# Tuning a minibinder against a cytoplasmic protein

The target, known simply as Cytoplasmic protein, had this sequence, which may be a single domain of it: MEFDYSLDFKHIDFRSSPELYRVGKGEQGVLLVEPYKSEILPYWRFKTPEIAKESSEKIYELFLNYLEQDDFVGADMARKFLQMGYTRSRRYANHKSGRKYKANPQKAGSEEAEKQARKEVLPLEVDPVKAESAAIFKEKWTLAKTNEKYLQLMKKHRQMYEQAK

The starting minibinder was: SPKTVEEQMVAALKQLVTPFPSGGTPKEQFARLIERLRRILRGGRPSRAARAFVRLMARAHRRNNFKRLFDLLIDQAFQGPAIALRIARSQ

Every structure and effect described here was computed by prediction, not measured.

## Helix 4 and the target's arginines

The first round combined R63H, K67M and D71Y in the binder. R63, in helix 3, had no lasting contact with the target. In helix 4, K67 grazed target Y5, and D71 formed salt bridges with target R88 and R91.

Taken as a whole, the variant was predicted to bind far less tightly than the start, which remained the working design. It could not be placed on the target with confidence, so there were no contacts to explain the drop.

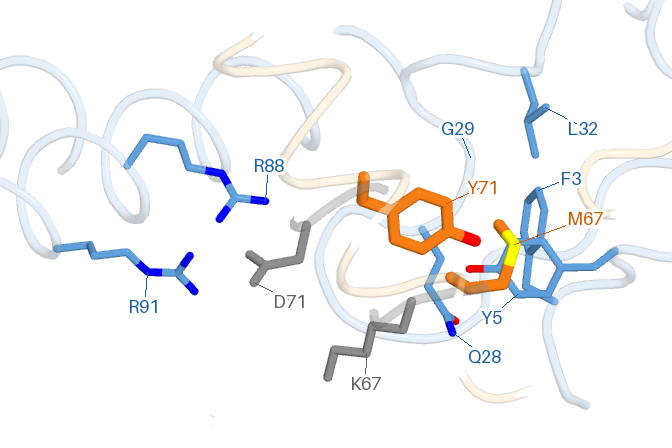
D71Y and K67M overlaid on the earlier pose, with old side chains in gray, new ones in orange and target residues, including Y5, Q28, R88 and R91, in blue. Only one of the repeated predictions is pictured each time, with dashes for its possible hydrogen bonds; only those that persist from model to model count as bonds in the text.

Next came D75W, Q79A and Q91A. The binder's D75 had formed salt bridges with target R88 and R91 and a hydrogen bond with target Y92, against which both D75 and Q79 rested. Binder Q91 had no regular partner.

Put simply, the binder was expected to stick less tightly, and the set was dropped. W75 lay against the same target residues, A79 lost touch, and a shift in pose broke backbone hydrogen bonds to target D8 and K10. Tryptophan cannot balance the arginines' positive charge as aspartate does, which may have contributed.

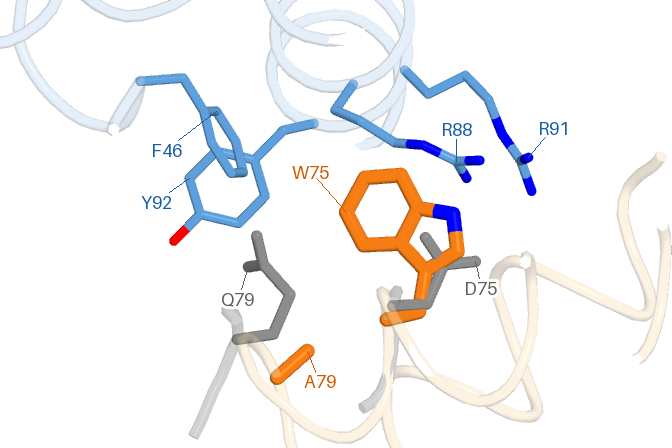
D75W and Q79A beside target F46, R88, R91 and Y92.

Another round on helix 4 paired R68P with F78I. R68 made no consistent contact, while F78 nestled against target L41 and W44.

With this pair present, the predicted hold loosened sharply, and the start was retained. No reliable pose emerged. Proline may have disrupted the helix, or isoleucine may have been a poor substitute for a broad aromatic ring.

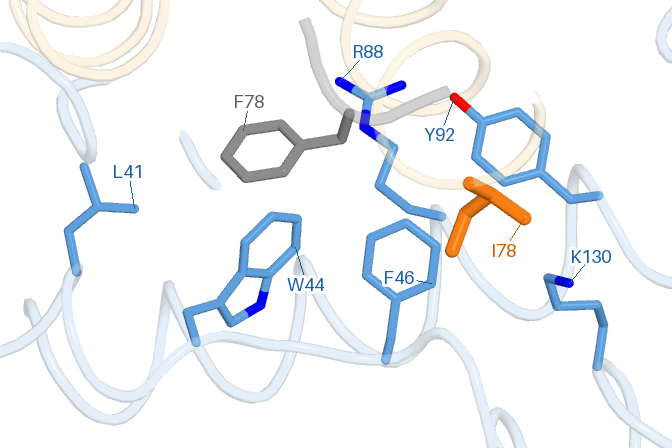
F78I overlaid on the earlier pose, near target L41, W44, F46 and Y92.

## The binder's first loop and the patch around target Y5

P26V, F66Y and D71R were tried together. P26, in the binder's helix 2, had sat against target Y5, F9 and L32. F66 also met target Y5, and D71 paired with target R88 and R91.

Modelled binding resembled that of the working design, which stayed in place. V26 still touched target F9 and L32, Y66 kept target Y5, and R71 only brushed target R88. The pose moved, losing the backbone bonds to target D8 and K10. Even a charge reversal at position 71 was tolerated here, so lost salt bridges alone probably did not explain the first round.

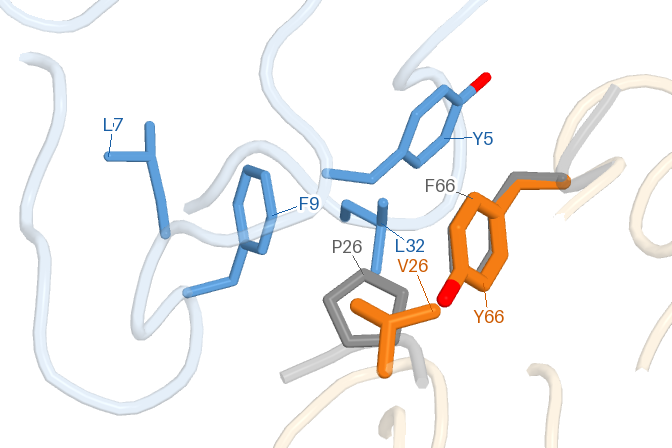
P26V and F66Y with target Y5, L7, F9 and L32.

The following round made P19E and G23A in the loop after the binder's first helix. P19 had only skimmed target S38, and G23 target K10.

Incorporating the pair greatly boosted predicted affinity, and this variant became the working design. E19 found no stable partner and A23 still just reached target K10, but the binder settled differently. Its F20 now lay against target L31 and L32 and made a backbone hydrogen bond to target K37, while the bonds to target D8 and K10 disappeared. Removing a rigid proline and a flexible glycine probably reshaped the loop, though neither replacement could be credited alone.

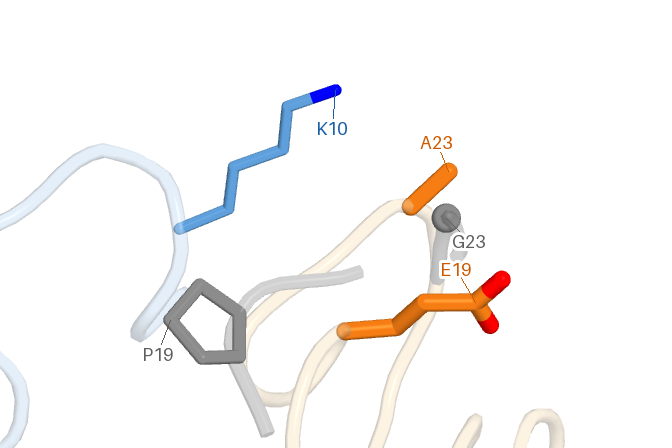
P19E and G23A near target K10, with the old binder overlaid on the new pose.

P21D and Q79D followed. P21, in the same loop, had been tucked against target F9, K10, L32 and E34, while Q79 leaned on target Y92.

Taken together, these replacements were predicted to weaken binding, and neither was kept. D21 barely reached target K10, and D79 left target Y92 for faint contact with F46 and K47. The pose shifted, and binder F20 lost its bond to target K37. Short, charged aspartates were probably ill suited to covering these partly nonpolar surfaces.

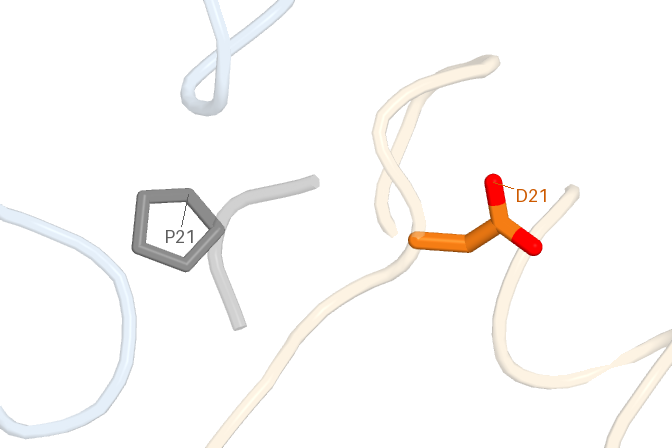
P21D, with the old binder overlaid on the new pose and no target residue near enough to draw.

The next set was F66D, F70Y and R86E. Both phenylalanines had touched target Y5, and F70 also covered target L31 and L32. R86, in helix 5, had hydrogen bonded to target H95 and rested against it and G98.

In short, the binder was expected to stick far less tightly, so the working design stood. D66 and Y70 kept their predecessors' partners, but E86 disengaged, and binder P26 came away from target F9 and L32. Plausible causes were a charge introduced into a hydrophobic cluster and the loss of arginine's long reach.

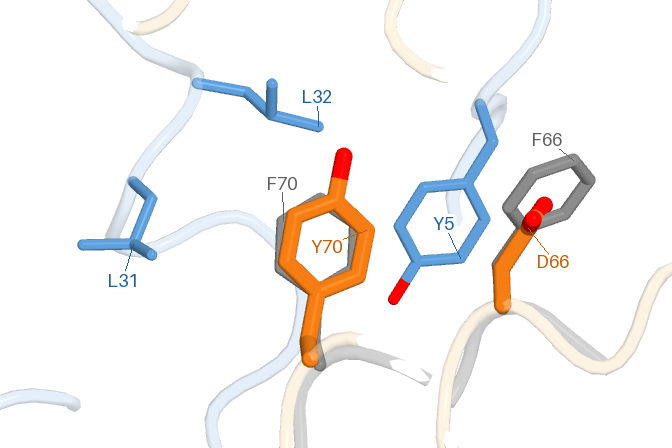
F70Y and F66D against target Y5, L31 and L32.

## Along helices 4 and 5

One round joined F78P to R86M. In the working design, F78 lay against target W44 and F46, and R86 against target H95 and G98.

Once both replacements were present, the computed hold loosened greatly, and they were set aside. Neither new residue kept a dependable contact, and binder Q79 slipped off target Y92 as the pose changed. Proline removed an aromatic ring and may have distorted helix 4, while methionine lacked arginine's hydrogen bond donors.

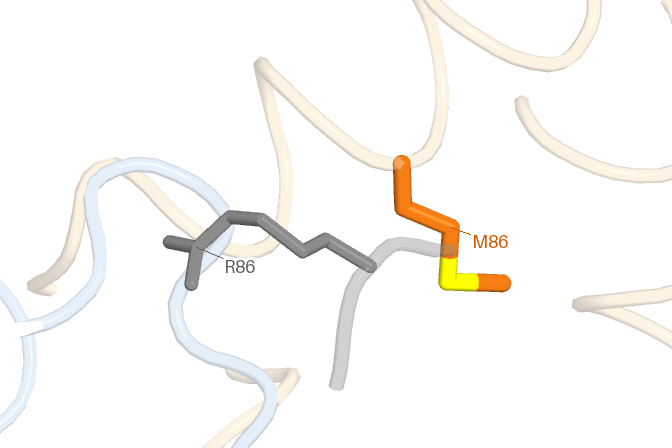
R86M, with the old binder overlaid on the new pose and no target residue within drawing range.

K67E and D71R then reversed two charges on helix 4. K67 had lightly touched target Y5 and Q28, and D71 had a salt bridge to target R88.

Predicted binding was on a par with the working design, which was retained. E67 pressed against target Y5 and Q28 and hydrogen bonded to them. R71 lay along target R88, and binder D75 lost its salt bridge to target R91. The new bonds may have offset the lost charge pairing, or position 71 may simply have mattered little.

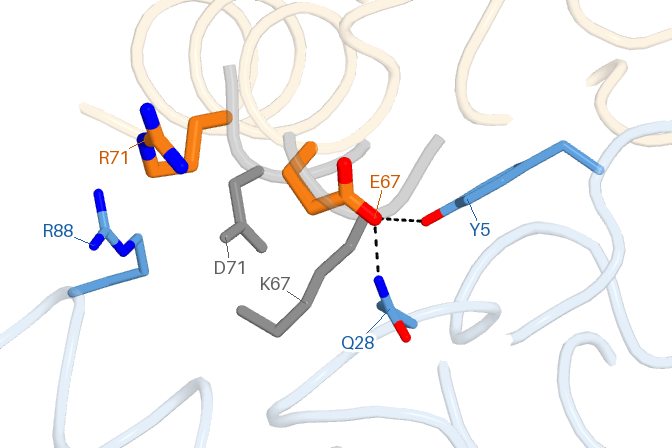
K67E and D71R with target Y5, Q28 and R88.

## The loop facing target K10 and K37

T18I, P21D and R89Y came next. T18, in the binder's helix 1, had a backbone hydrogen bond to target K37. P21 fitted against target F9, K10, L32 and E34, and R89, in helix 5, skimmed target G98 and R99.

Taken as a whole, the variant was predicted to bind much less tightly and was not adopted. I18 preserved the backbone bond and Y89 grazed target R99. D21 again kept only a faint touch on target K10, while binder F20 lost target L31 and K37. This second decline with P21D suggested that the proline supported the loop, although it was never tested alone.

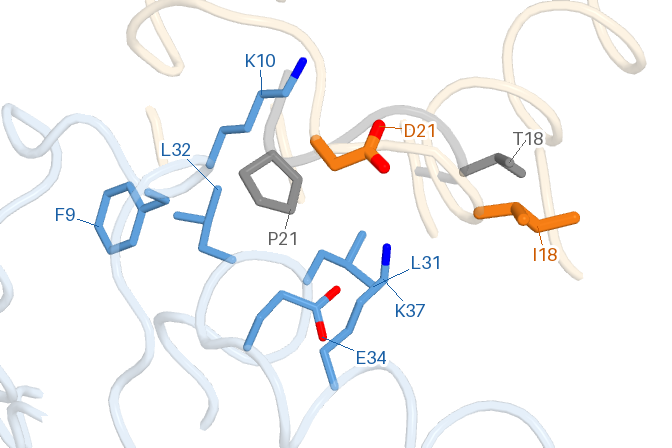
P21D and T18I among target F9, K10, L31, L32, E34 and K37.

A further round introduced S22F, A23W and K67L. The small loop residues S22 and A23 had just reached target K10, and K67 had grazed target Y5 and Q28.

Put plainly, the binder was expected to stick far more weakly, and the working design was unchanged. With no trustworthy pose, the cause stayed uncertain, though large rings might have crowded the loop.

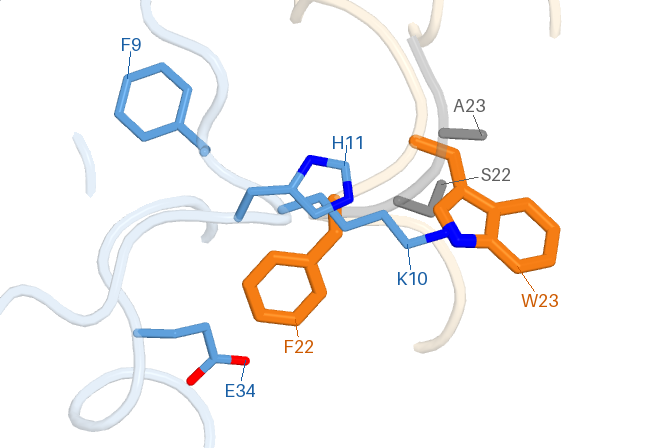
S22F and A23W overlaid on the earlier pose, near target F9, K10, H11 and E34.

T18F, A23Y and F70I were then combined. T18 had its backbone bond to target K37, A23 sat at the edge of target K10, and F70 spanned target Y5, L31 and L32.

With these in place, the modelled grip slackened greatly, and the set was discarded. In a shifted pose, F18 kept the backbone bond and Y23 brushed target K10 and H11, but I70 reached only target L31. The smaller, branched side chain probably could not cover the patch as a ring did, and bulk at position 18 or 23 may have added to the cost.

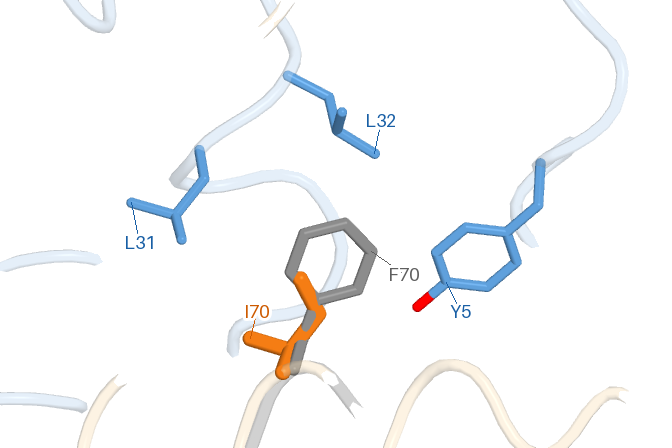
F70I beside target Y5, L31 and L32.

## Around target W44, Y92 and H95

The next round made F20P, Q76M and F78Y. F20 had touched target L31 and L32 and bonded through the backbone to target K37. In helix 4, Q76 had no lasting contact, and F78 met target W44 and F46.

Predicted binding surpassed that of the working design, and this variant took its place. Y78 kept those aromatic neighbors and added target Y92. P20 only skimmed target E34, K37 and S38, and M76 stayed unengaged. As the pose adjusted, binder E19 took over from T18 in bonding to target K37, and binder G24 regained its backbone bond to target D8. Broader aromatic packing and a stiffer loop were both plausible contributors, but their effects could not be separated.

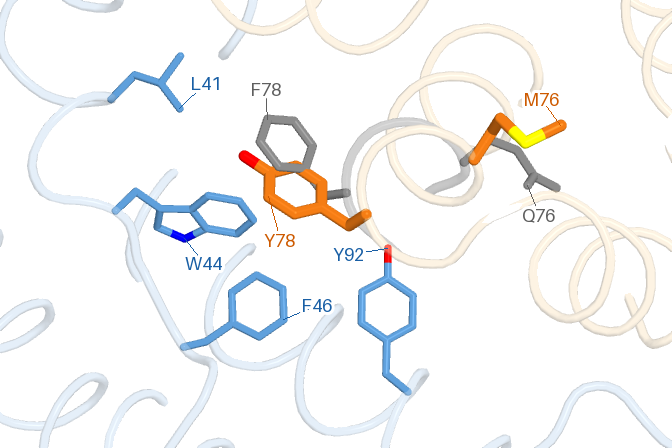
F78Y and Q76M with target L41, W44, F46 and Y92.

Q79M, I83F and S90R followed. Q79 had rested on target Y92, while in helix 5, I83 met target S97 and S90 barely reached target H95.

Incorporating them left predicted affinity about the same, and they were not carried forward. M79 stayed on target Y92, F83 lay against target Y92 and H95, and R90 hydrogen bonded to that histidine. However, binder R86 lost a bond to the backbone of target R99, and binder I87 left target Y92, so gains and losses may have cancelled.

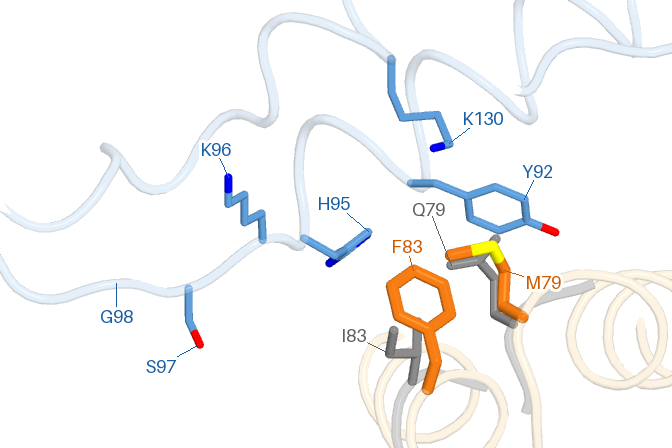
I83F and Q79M near target Y92, H95, K96 and S97.

## The surface of target Y5, L31 and L32

Another set comprised T18N, F70Y and Q79M. T18 by then only brushed target K37 and L41, F70 covered target Y5, L31 and L32, and Q79 met target Y92.

Taken as a whole, the variant was predicted to bind about as tightly as the working design, which was kept. Each new residue retained the old one's partners. Tyrosine apparently supplied the ring that position 70 favored, which pointed to F66D or R86E as the likelier cause of the earlier decline involving F70Y.

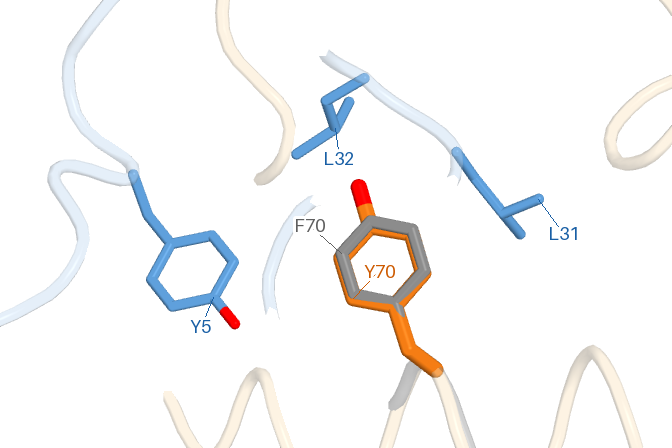
F70Y against target Y5, L31 and L32.

A23D, P26F and R89L were also tried together. A23 had lightly touched target D8, K10 and H11, P26 had sat against target Y5, F9 and L32, and R89 had no steady partner.

Put simply, the binder was expected to stick much as before, and the working design stayed. D23 formed a salt bridge with target K10 but came close to the like charge of target D8. F26 lay against target Y5 and L32, bonding backbone to backbone with that tyrosine, while L89 remained free. Binder F70 traded target Y5 and L32 for E27, V30 and M84. These exchanges seemed to balance out.

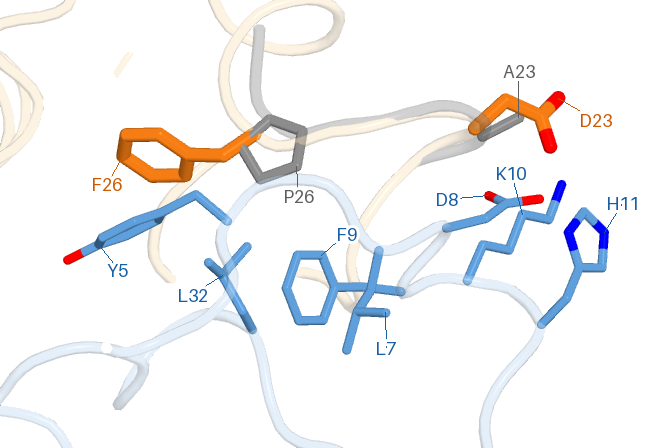
P26F and A23D among target Y5, D8, F9, K10, H11 and L32.

## What this target wants from a binder

The best design in the series carried P19E, F20P, G23A, Q76M and F78Y. It had a confidently modelled interface and was predicted to bind far better than the start.

Its sequence was: SPKTVEEQMVAALKQLVTEPPSAGTPKEQFARLIERLRRILRGGRPSRAARAFVRLMARAHRRNNFKRLFDLLIDMAYQGPAIALRIARSQ

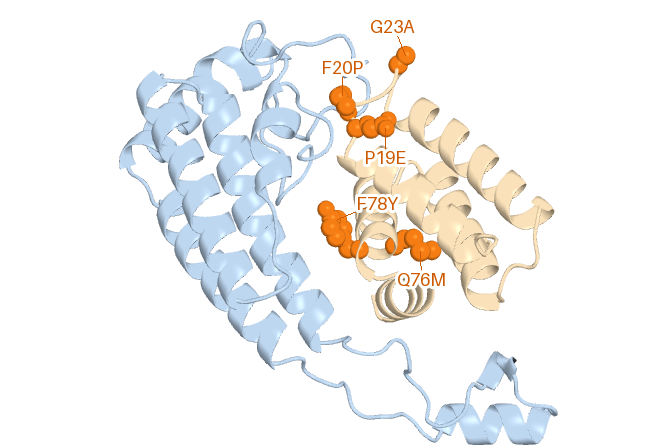
The whole final complex, with the target in pale blue, the binder in pale orange and side chains that differ from the start as orange spheres.

The predictions favored an interface built around the binder's helix 4. Position 70 suited an aromatic ring, either phenylalanine or tyrosine, over target Y5, L31 and L32, supported by an aromatic residue at 66 and the hydrophobic V17 and I74. Position 78 also favored a ring, with tyrosine spanning target W44, F46 and Y92. Aspartate at 75 complemented target R88 and R91, whereas the charge at 71 appeared negotiable. Position 79 accepted glutamine or methionine against target Y92, and in helix 5, arginine at 86 reached the target loop around H95 where glutamate and methionine did not.

In the binder's first loop, the predictions seemed to reward shape: prolines at 20 and 21, small residues at 22 and 23, and a backbone placed to bond with target D8 and K37. They disfavored variants with proline inside helix 4, aspartate at 21, 66 or 79, bulky rings at 22, 23 or 75, or isoleucine in place of the rings at 70 and 78. Because every round changed several residues, each of these preferences remained an inference from combined replacements.